The target was biotin--[acetyl-CoA-carboxylase] ligase from Flavobacteriales, an enzyme that attaches biotin to a carrier protein. The site comprised a strand near its N-terminus, with adjoining loops and helices.

Target sequence: MKSQIVGYQIIKLLTVDSTNNYVAKLVNKSKVSFGTVIMADFQTKGKGQRDNLWHSDNGKNLLFSIYFDSSFLTTNTIFYLSKIIAISLRNFIFNISGKNVKIKWPNDIIINHQKIAGILIENQLKNNNIYSSIIGIGLNVNQINFIKNLSATSLRVLTHREYDLKSLLEIFINVFNSNLSTLKEKNFNYIDNQYHQHLLNFNKWALYKENNSVFKAKLSSVNEQGFLDLVLENGKTKSYDLQQINQLI

Starting binder, 63 residues: MKLRIKAGKYQVDLVLENGNLTLTLREFRDEDGKKIELVEITLKNQPSPADAIRKAFEVLAQL

The two are predicted to dock like this:
């Protein structure tokens, strides 16, 4: 099998609705190849998980999507792509900031309880098999003014330096490419060890909200399907999809 | 290697360095003569300048 090299082609655009949607439009027209990275200075309809919006000031933050050949994964293992992306982002941000960078399930990267990056992966199936993934990433880089009720930070807030977005993108792509062999070799045990090592509240009791009920539980794992495995106060274990539960704090 | 193509208020710059081609499409605005970068395409590890240039314009046409 030929190795997939992400970032062989990088396209920078001024404004799009969202980089994920723009890639999807090109995919529908068969006008994009695997490994293509599309970044934009501004998104008019930036998307987050659970129909949330991603807000970013024009030209301040790194906003990009990767068109990725994920067909070597199955519906049971596709969440390991999410885990590798989170590990890659966490390591990349740690190397720049020197801060205690954590992964917050399901798709946030945080420092001091403040969001610095978000991940949105949209998978395409053919004949019930995984075919491809559009990997959307937003990273707060140069933005310093956030909406007051939004717990967010940026590289500039943390390091007091401004950064060139294209240069950061290329560094991140190298980190991601270096981790791809682990994913392709299906070394899932290693991926789980690295992911859980940096997972917020791993093996700790914390507060969660299901509908209108707040409860205490211990985070035991994020399983291979991406569900949050919690140990409840009565000792029972329950798995939650991202649509069912919010992690408080 | 650097090439520049002008077409009306549009300008395309092609820079080939160390096997990497960058195509940049810019638009000049009438108000102050400033230029806005509309698209940048980077193609890495290109085997020849001719192949790189052809592929860059093919990619631009697909956008």
């Amino acid at each position: 099998m030929k190795s997939q090299i992400v970032g062989y082609q990088i396209i920078k655009l001024l404004t799009v609705d969202s980089t994920n949607n723009y890639v999807a439009k090109l995919v529908n027209k068969s006008k994009v190849s695997f490994g293509t990275v599309i970044m934009a200075d501004f998104q008019t309809k930036g998307k987050g998980q659970r129909d949330n919006l991603w807000h970013s000031d024009n030209g301040k933050n790194l906003l990009f999507s990767i068109y990725f050949d994920s067909s070597f994964l199955t519906t049971n293992t596709i969440f390991y792509l999410s885990k590798i992306i989170a590990i890659s982002l966490r390591n990349f941000i740690f190397n720049i900031s020197g801060k205690n960078v954590k992964i917050k399930w399901p798709n946030d990267i945080i420092i001091n309880h403040q969001k610095i990056a978000g991940i949105l992966i949209e998978n395409q199936l053919k004949n019930n098999n995984i075919y491809s993934s559009i990997i959307g990433i937003g990273l707060n880089v140069n933005q310093i003014n956030f909406i007051k009720n939004l717990s967010a930070t940026s590289l500039r807030v943390l390091t007091h330096r401004e950064y060139d977005l294209k240069s950061l993108l290329e560094i991140f792509i190298n980190v991601f490419n270096s981790n791809l062999s682990t994913l392709k070799e299906k070394n899932f045990n290693y991926i789980d060890n690295q992911y859980h090592q940096h997972l917020l509240n791993f093996n700790k009791w914390a507060l969660y909200k299901e509908n209108n009920s707040v409860f205490k539980a211990k985070l035991s794992s994020v399983n291979e399907q991406g569900f949050l495995d919690l140990v409840l106060e009565n000792g029972k274990t329950k798995s939650y999809d991202l649509q069912q539960i919010n992690q408080l704090i | 290697m650097k090439l520049r193509i002008k077409a009306g208020k549009y300008q395309v710059d092609l820079v080939l360095e160390n096997g990497n081609l960058t195509l940049t499409l810019r638009e000049f605005r009438d108000e102050d003569g400033k230029k806005i970068e509309l698209v940048e395409i980077t193609l890495k590890n290109q085997p020849s300048p001719a192949d790189a240039i052809r592929k860059a314009f093919e990619v631009l046409a697909q956008l």

All structures and binding effects described here were computed, and none was measured.

The binder's fourth strand paired with the target through backbone hydrogen bonds, joining binder L38, E40, T42 and K44 to target L14, K12, I10 and Y8, respectively. Binder V39, I41 and L43 rested against target L13, I11 and Q9, while binder E40 and K44 formed salt bridges with target K166 and E170. Near the binder's C-terminus, V59, Q62 and L63 also met the target. Each round modified the working design, meaning the best design up to that point.

## Round 1: L3 and K6

Together, L3->K and K6->E rendered the binder more potent in predicted binding. Neither first-strand position made steady contact with the target before or after, so the contacts did not explain the gain, and neither substitution could be credited alone. Both entered the working design.

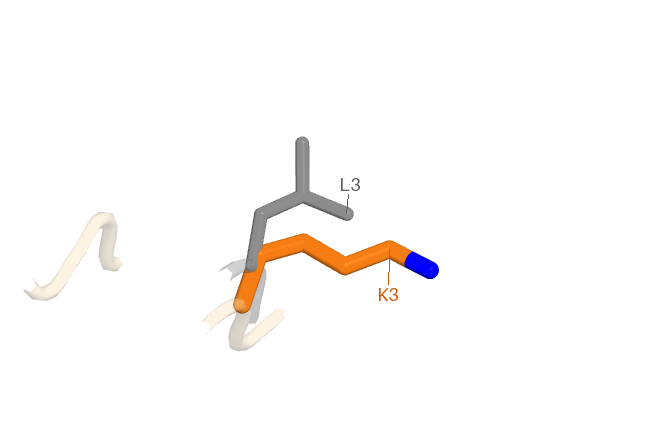
L3->K is shown with no target residue near enough to draw; close-ups use gray for the old side chain, orange for the new and blue for target residues. Throughout, dashed lines are the polar contacts of just the one model drawn; the text follows the consensus of the predictions, so the two can differ.

## Round 2: L38

In the L38->F variant, the modelled interaction was weakened. On the fourth strand, leucine had only grazed target K12, L13 and L14, whereas phenylalanine lay against K12 and L14. Binder E37 lost its salt bridge to target K12, and the backbone of binder L63 lost its hydrogen bond to target Y22. The bulkier ring may have shifted the binder's seating, and it was not kept.

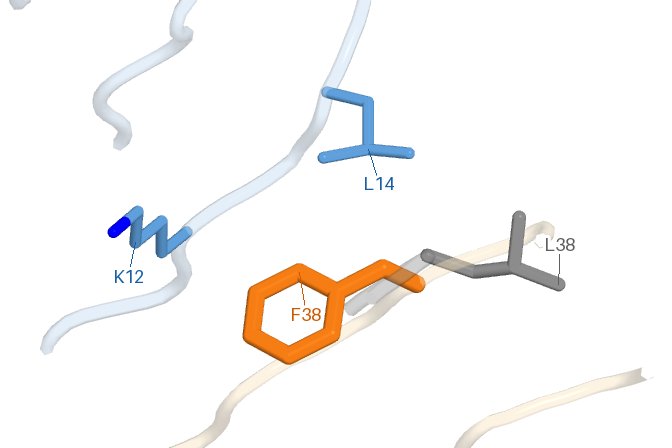
L38->F is shown with target K12 and L14.

## Round 3: N45

With N45->K, the complex was predicted to form about as readily as before. Neither asparagine nor lysine at this loop position engaged the target steadily, consistent with the unchanged outcome. The working design retained asparagine.

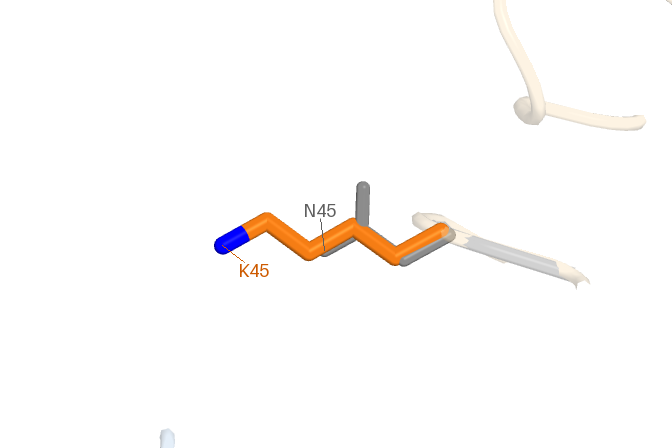
N45->K is shown with no target residue in drawing range.

## Round 4: V12 and V59

Predicted affinity after V12->I and V59->E stood below that of the working design. Binder position 12, in the second strand, had no steady target contact in either form. On the helix, V59 had nestled against target Q9 and I11; glutamate hydrogen-bonded to Q9 but left I11, and the bond from binder L63 to target Y22 disappeared. A charged group may suit this partly nonpolar patch poorly, although its effect was not isolated. Both substitutions were dropped.

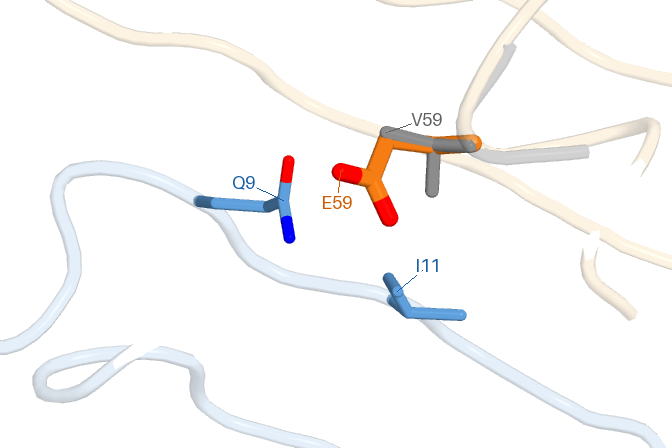
V59->E is shown with target Q9 and I11.

## Round 5: D32 and N45

D32->K with N45->K left the binder far less potent in predicted binding. Neither original loop residue had steadily touched the target, and the variant could not be placed reliably enough to read its contacts. Because N45->K alone had been neutral, the charge reversal at position 32 was implicated, by itself or in combination. Neither was adopted in this round.

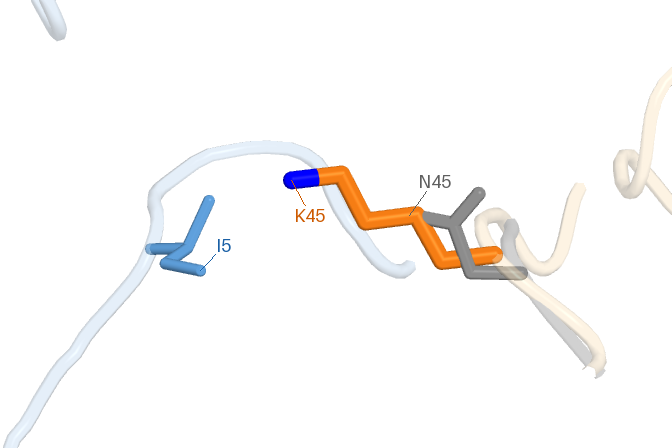
N45->K is shown with target I5.

## Round 6: E40 and K44

In the variant carrying E40->Q and K44->T, the computed interaction was weakened. Both strand positions kept their backbone pairing. However, glutamine offered target K166 a hydrogen bond in place of a salt bridge, and threonine bonded to the backbone of target Y8 while giving up lysine's packing there and its bridge to target E170. Binder L63 also lost its bond to target Y22. Removing complementary charges was a plausible cause, and the pair was discarded.

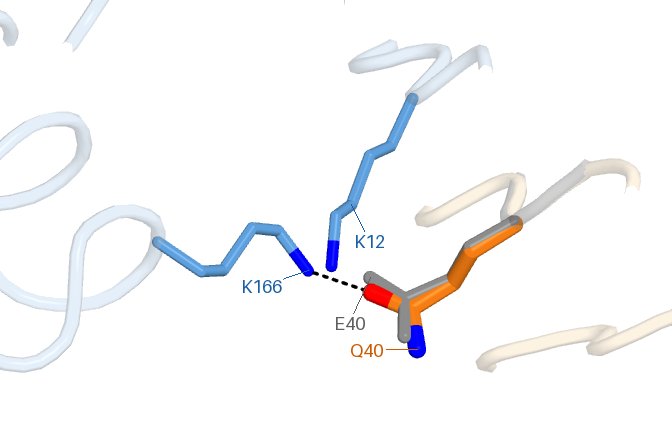
E40->Q is shown with target K12 and K166.

## Round 7: L38 and V59

With L38->F and V59->S, the complex was expected to form less readily. Phenylalanine again leaned on target K12 and L14, with the same losses elsewhere as in round 2. Serine replaced valine's packing against target Q9 and I11 with a hydrogen bond to Q9. Since L38->F was unfavorable alone, serine's own effect remained unclear, though it provided no rescue. Neither was retained.

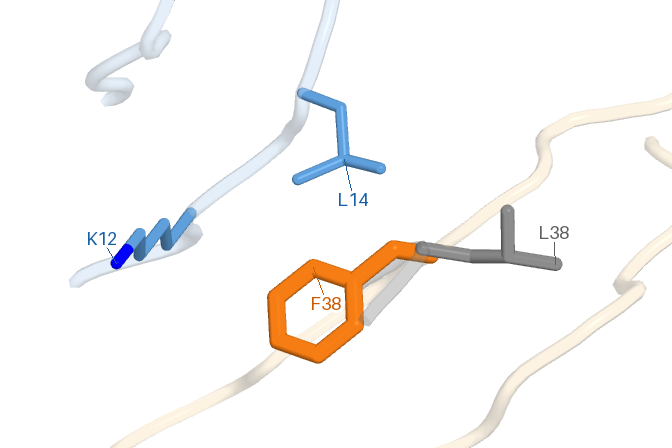
L38->F is shown beside target K12 and L14.

## Round 8: K44 and L63

Modelled affinity after K44->W and L63->M stood far below that of the working design. Tryptophan kept the backbone pairing and lay against target Y8 and E170, but its neutral ring could not form a salt bridge. The terminal methionine reached target L13 as well as I11, while losing the backbone bond to target Y22. The added packing apparently failed to offset the lost polar interactions, and both substitutions were set aside.

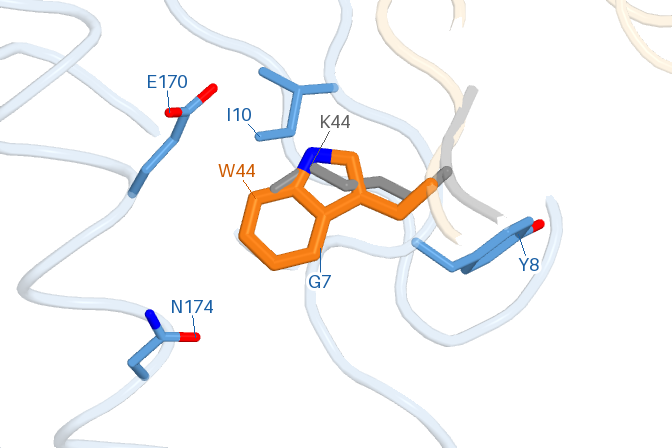
K44->W is shown with target G7, Y8, I10, E170 and N174.

## Round 9: L23 and N45

L23->A with N45->P made the binder more potent in predicted binding. Neither the third-strand position 23 nor the loop position 45 held a steady target contact before or after. Binder K44 stopped packing against target Y8, and the links from binder E37 and L63 to target K12 and Y22 vanished, suggesting that these were dispensable. The contacts did not account for the gain, which might reflect a change in the binder's own shape. Both substitutions were carried forward.

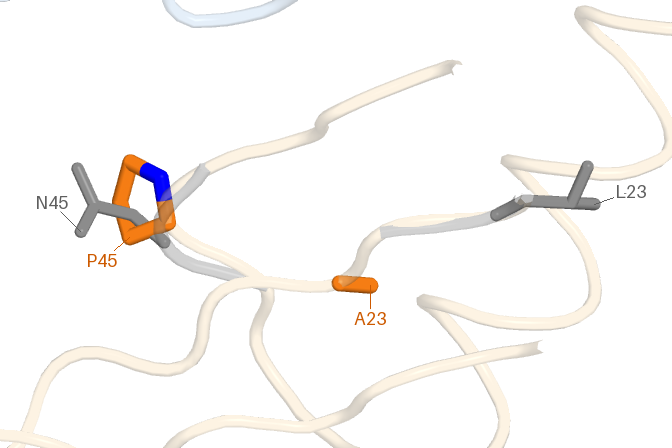
N45->P and L23->A are shown with no target residue close enough to draw.

## Round 10: P45

In the P45->K variant, the predicted interaction was strengthened. Where proline had made no steady contact, lysine hydrogen-bonded to target Y8 and lay against it, and binder K44 regained its packing there. Lysine's long hydrocarbon stem and terminal amine can suit a tyrosine. It had made no such contacts in round 3, so the intervening L23->A may have helped position the loop. K45 joined the working design.

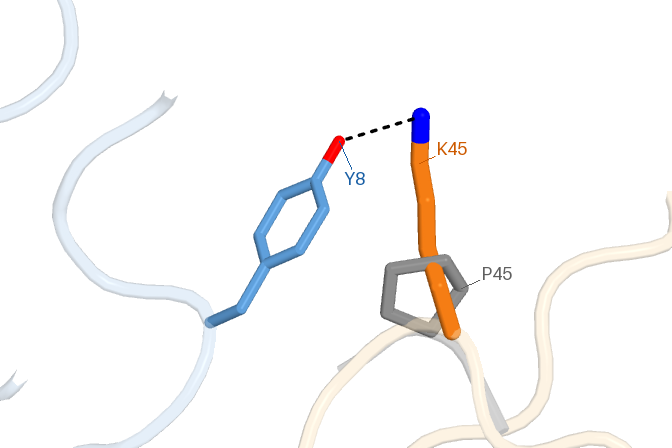
P45->K is shown with target Y8.

## Round 11: L43

With L43->R, the complex was predicted to form far less readily. Arginine maintained this strand position's contact with target Q9 and added a hydrogen bond, while binder L63 gained contact with target Y22. However, binder K45 disengaged from target Y8, and binder V59 from target Q9. The long, charged side chain probably disturbed neighboring contacts, and leucine stayed.

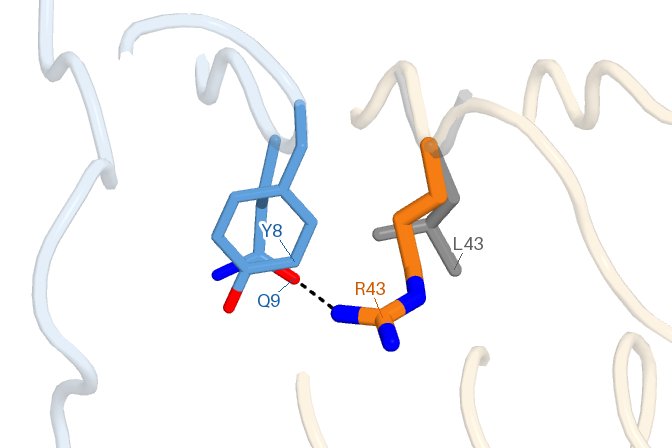
L43->R is shown with target Y8 and Q9.

## Round 12: E40 and V59

Computed affinity after E40->D and V59->A stood below that of the working design. Aspartate preserved glutamate's contacts with target K12 and K166, whereas alanine lost target I11 and only brushed Q9. Binder E37 regained its bridge to target K12, but binder K45 lost its hydrogen bond to target Y8. Reduced helix packing was a plausible cause, though the shorter acid could also have contributed. Neither was kept.

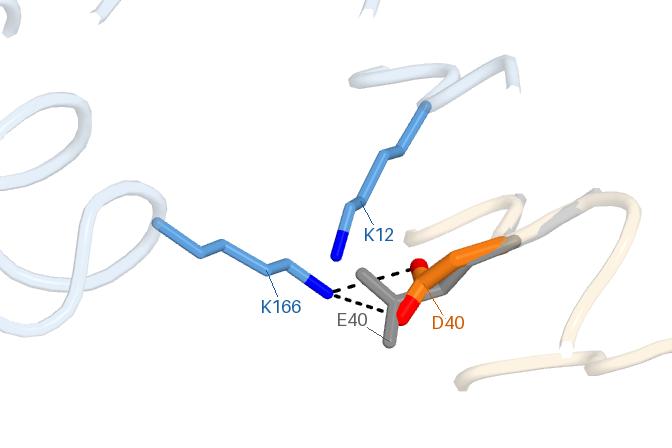
E40->D is shown with target K12 and K166.

## Round 13: E40 and Q62

E40->Q with Q62->E rendered the binder far less potent in modelled binding. The salt bridge to target K166 again became a hydrogen bond. On the helix, E62 stayed against target K31 and added a salt bridge, while binder E37 and L63 gained contacts with target K12 and Y22. Yet binder I41 and L63 both left target I11, and binder V59 left target Q9. The new charge pairs apparently could not compensate, and the variant was dropped.

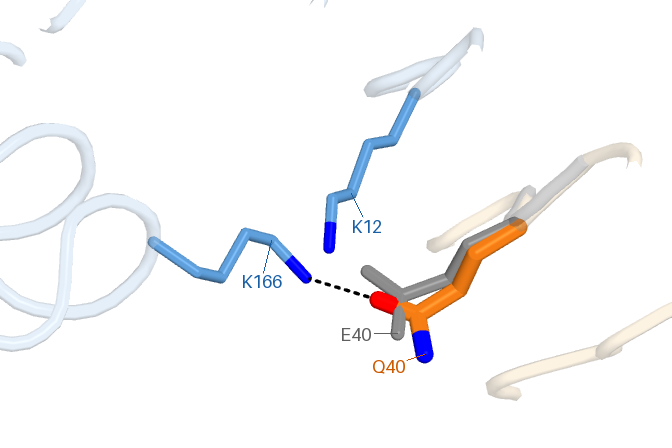
E40->Q is shown beside target K12 and K166.

## Round 14: G19

In the G19->R variant, the predicted interaction was greatly weakened. Neither residue at this loop position steadily contacted the target. Nevertheless, binder I41 and V59 lost their respective packing against target I11 and Q9, although binder E37 bridged to target K12. Glycine permits backbone angles that other residues disfavor, so replacing it may have distorted the fold. Glycine was retained.

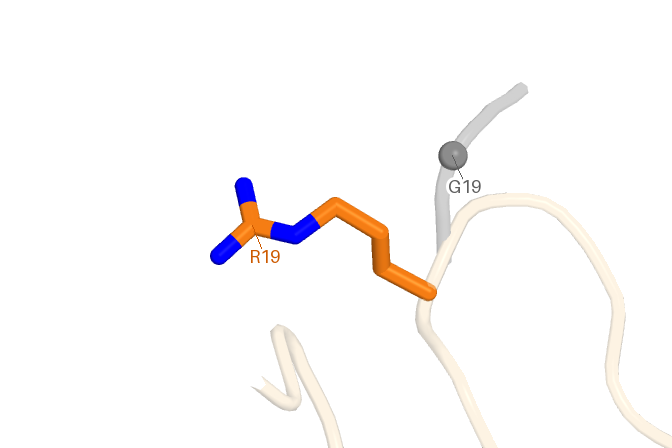
G19->R is shown with the old binder overlaid on the new pose and no target residue near enough to draw.

## Round 15: K45 and Q62

With K45->V and Q62->I, the complex was expected to form less readily. Isoleucine rested against target K31 as glutamine had, but the short, nonpolar valine lost both the hydrogen bond and the packing with target Y8. That loss was the likelier explanation, though the substitutions were not separated. The working design was unchanged.

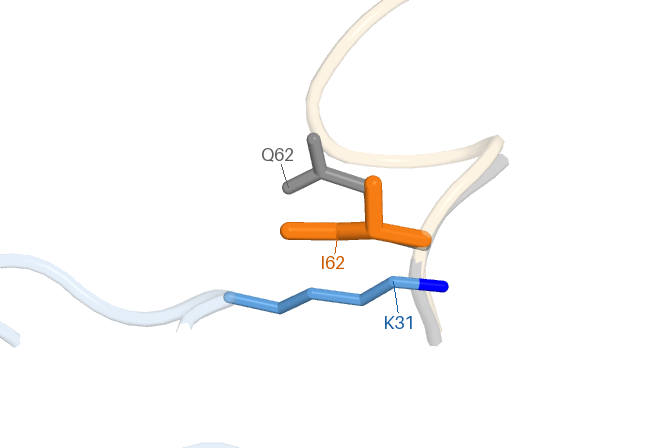
Q62->I is shown with target K31.

## Round 16: E40 and K44

Predicted affinity after E40->W and K44->D stood far below that of the working design. Backbone pairing survived, and tryptophan spread over target I10, K12 and K166, but the salt bridges to target K166 and E170 were gone. Binder K45 left target Y8, and binder R26 approached the like-charged target K166. Poorer charge matching probably outweighed the new packing and a restored bridge from binder E37 to target K12. Neither substitution was adopted.

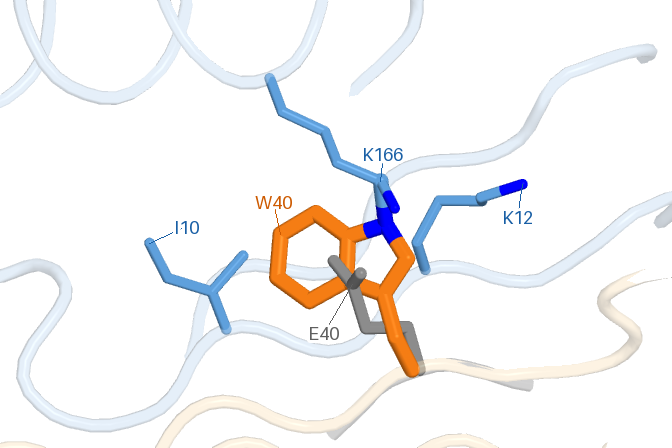
E40->W is shown with target I10, K12 and K166.

## The resulting design

The best design came from round 10 and differed from the start by L3->K, K6->E, L23->A and N45->K. Its predicted binding was far better than that of the starting binder, and its interface was modelled with confidence.

Final sequence: MKKRIEAGKYQVDLVLENGNLTATLREFRDEDGKKIELVEITLKKQPSPADAIRKAFEVLAQL

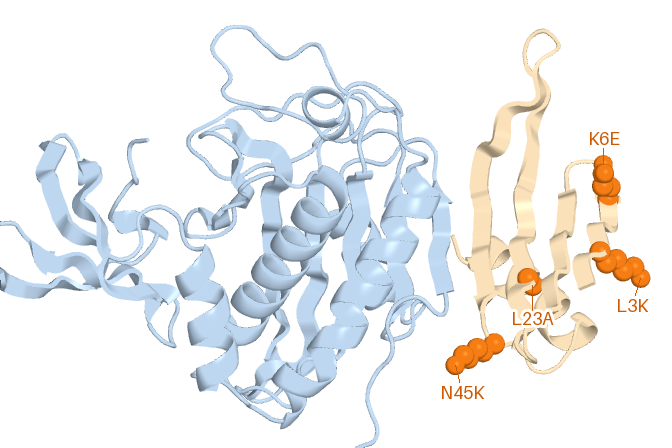
The final complex is shown with the target in pale blue, the binder in pale orange and side chains differing from the start as orange spheres.

The predictions favored a binder strand paired with target Y8, I10 and K12, carrying glutamate at position 40 for target K166 and lysine at 44 for target E170. Binder T42 also hydrogen-bonded to K166, and lysine at 45 engaged target Y8 when alanine occupied position 23. Aliphatic side chains at binder positions 39, 41, 43, 59 and 63 covered target Q9, I11 and L13, with binder Q62 against target K31, although positions 39, 41 and 42 were never varied.

The predictions disfavored phenylalanine at 38, arginine at 43, and combinations that removed the charges at 40 or 44 or made 59 smaller or polar. Away from the interface, they supported keeping G19 and probably D32. An added hydrogen bond, salt bridge or aromatic contact brought no predicted benefit when it came at the expense of the central packing or the charge pairs with target K166 and E170.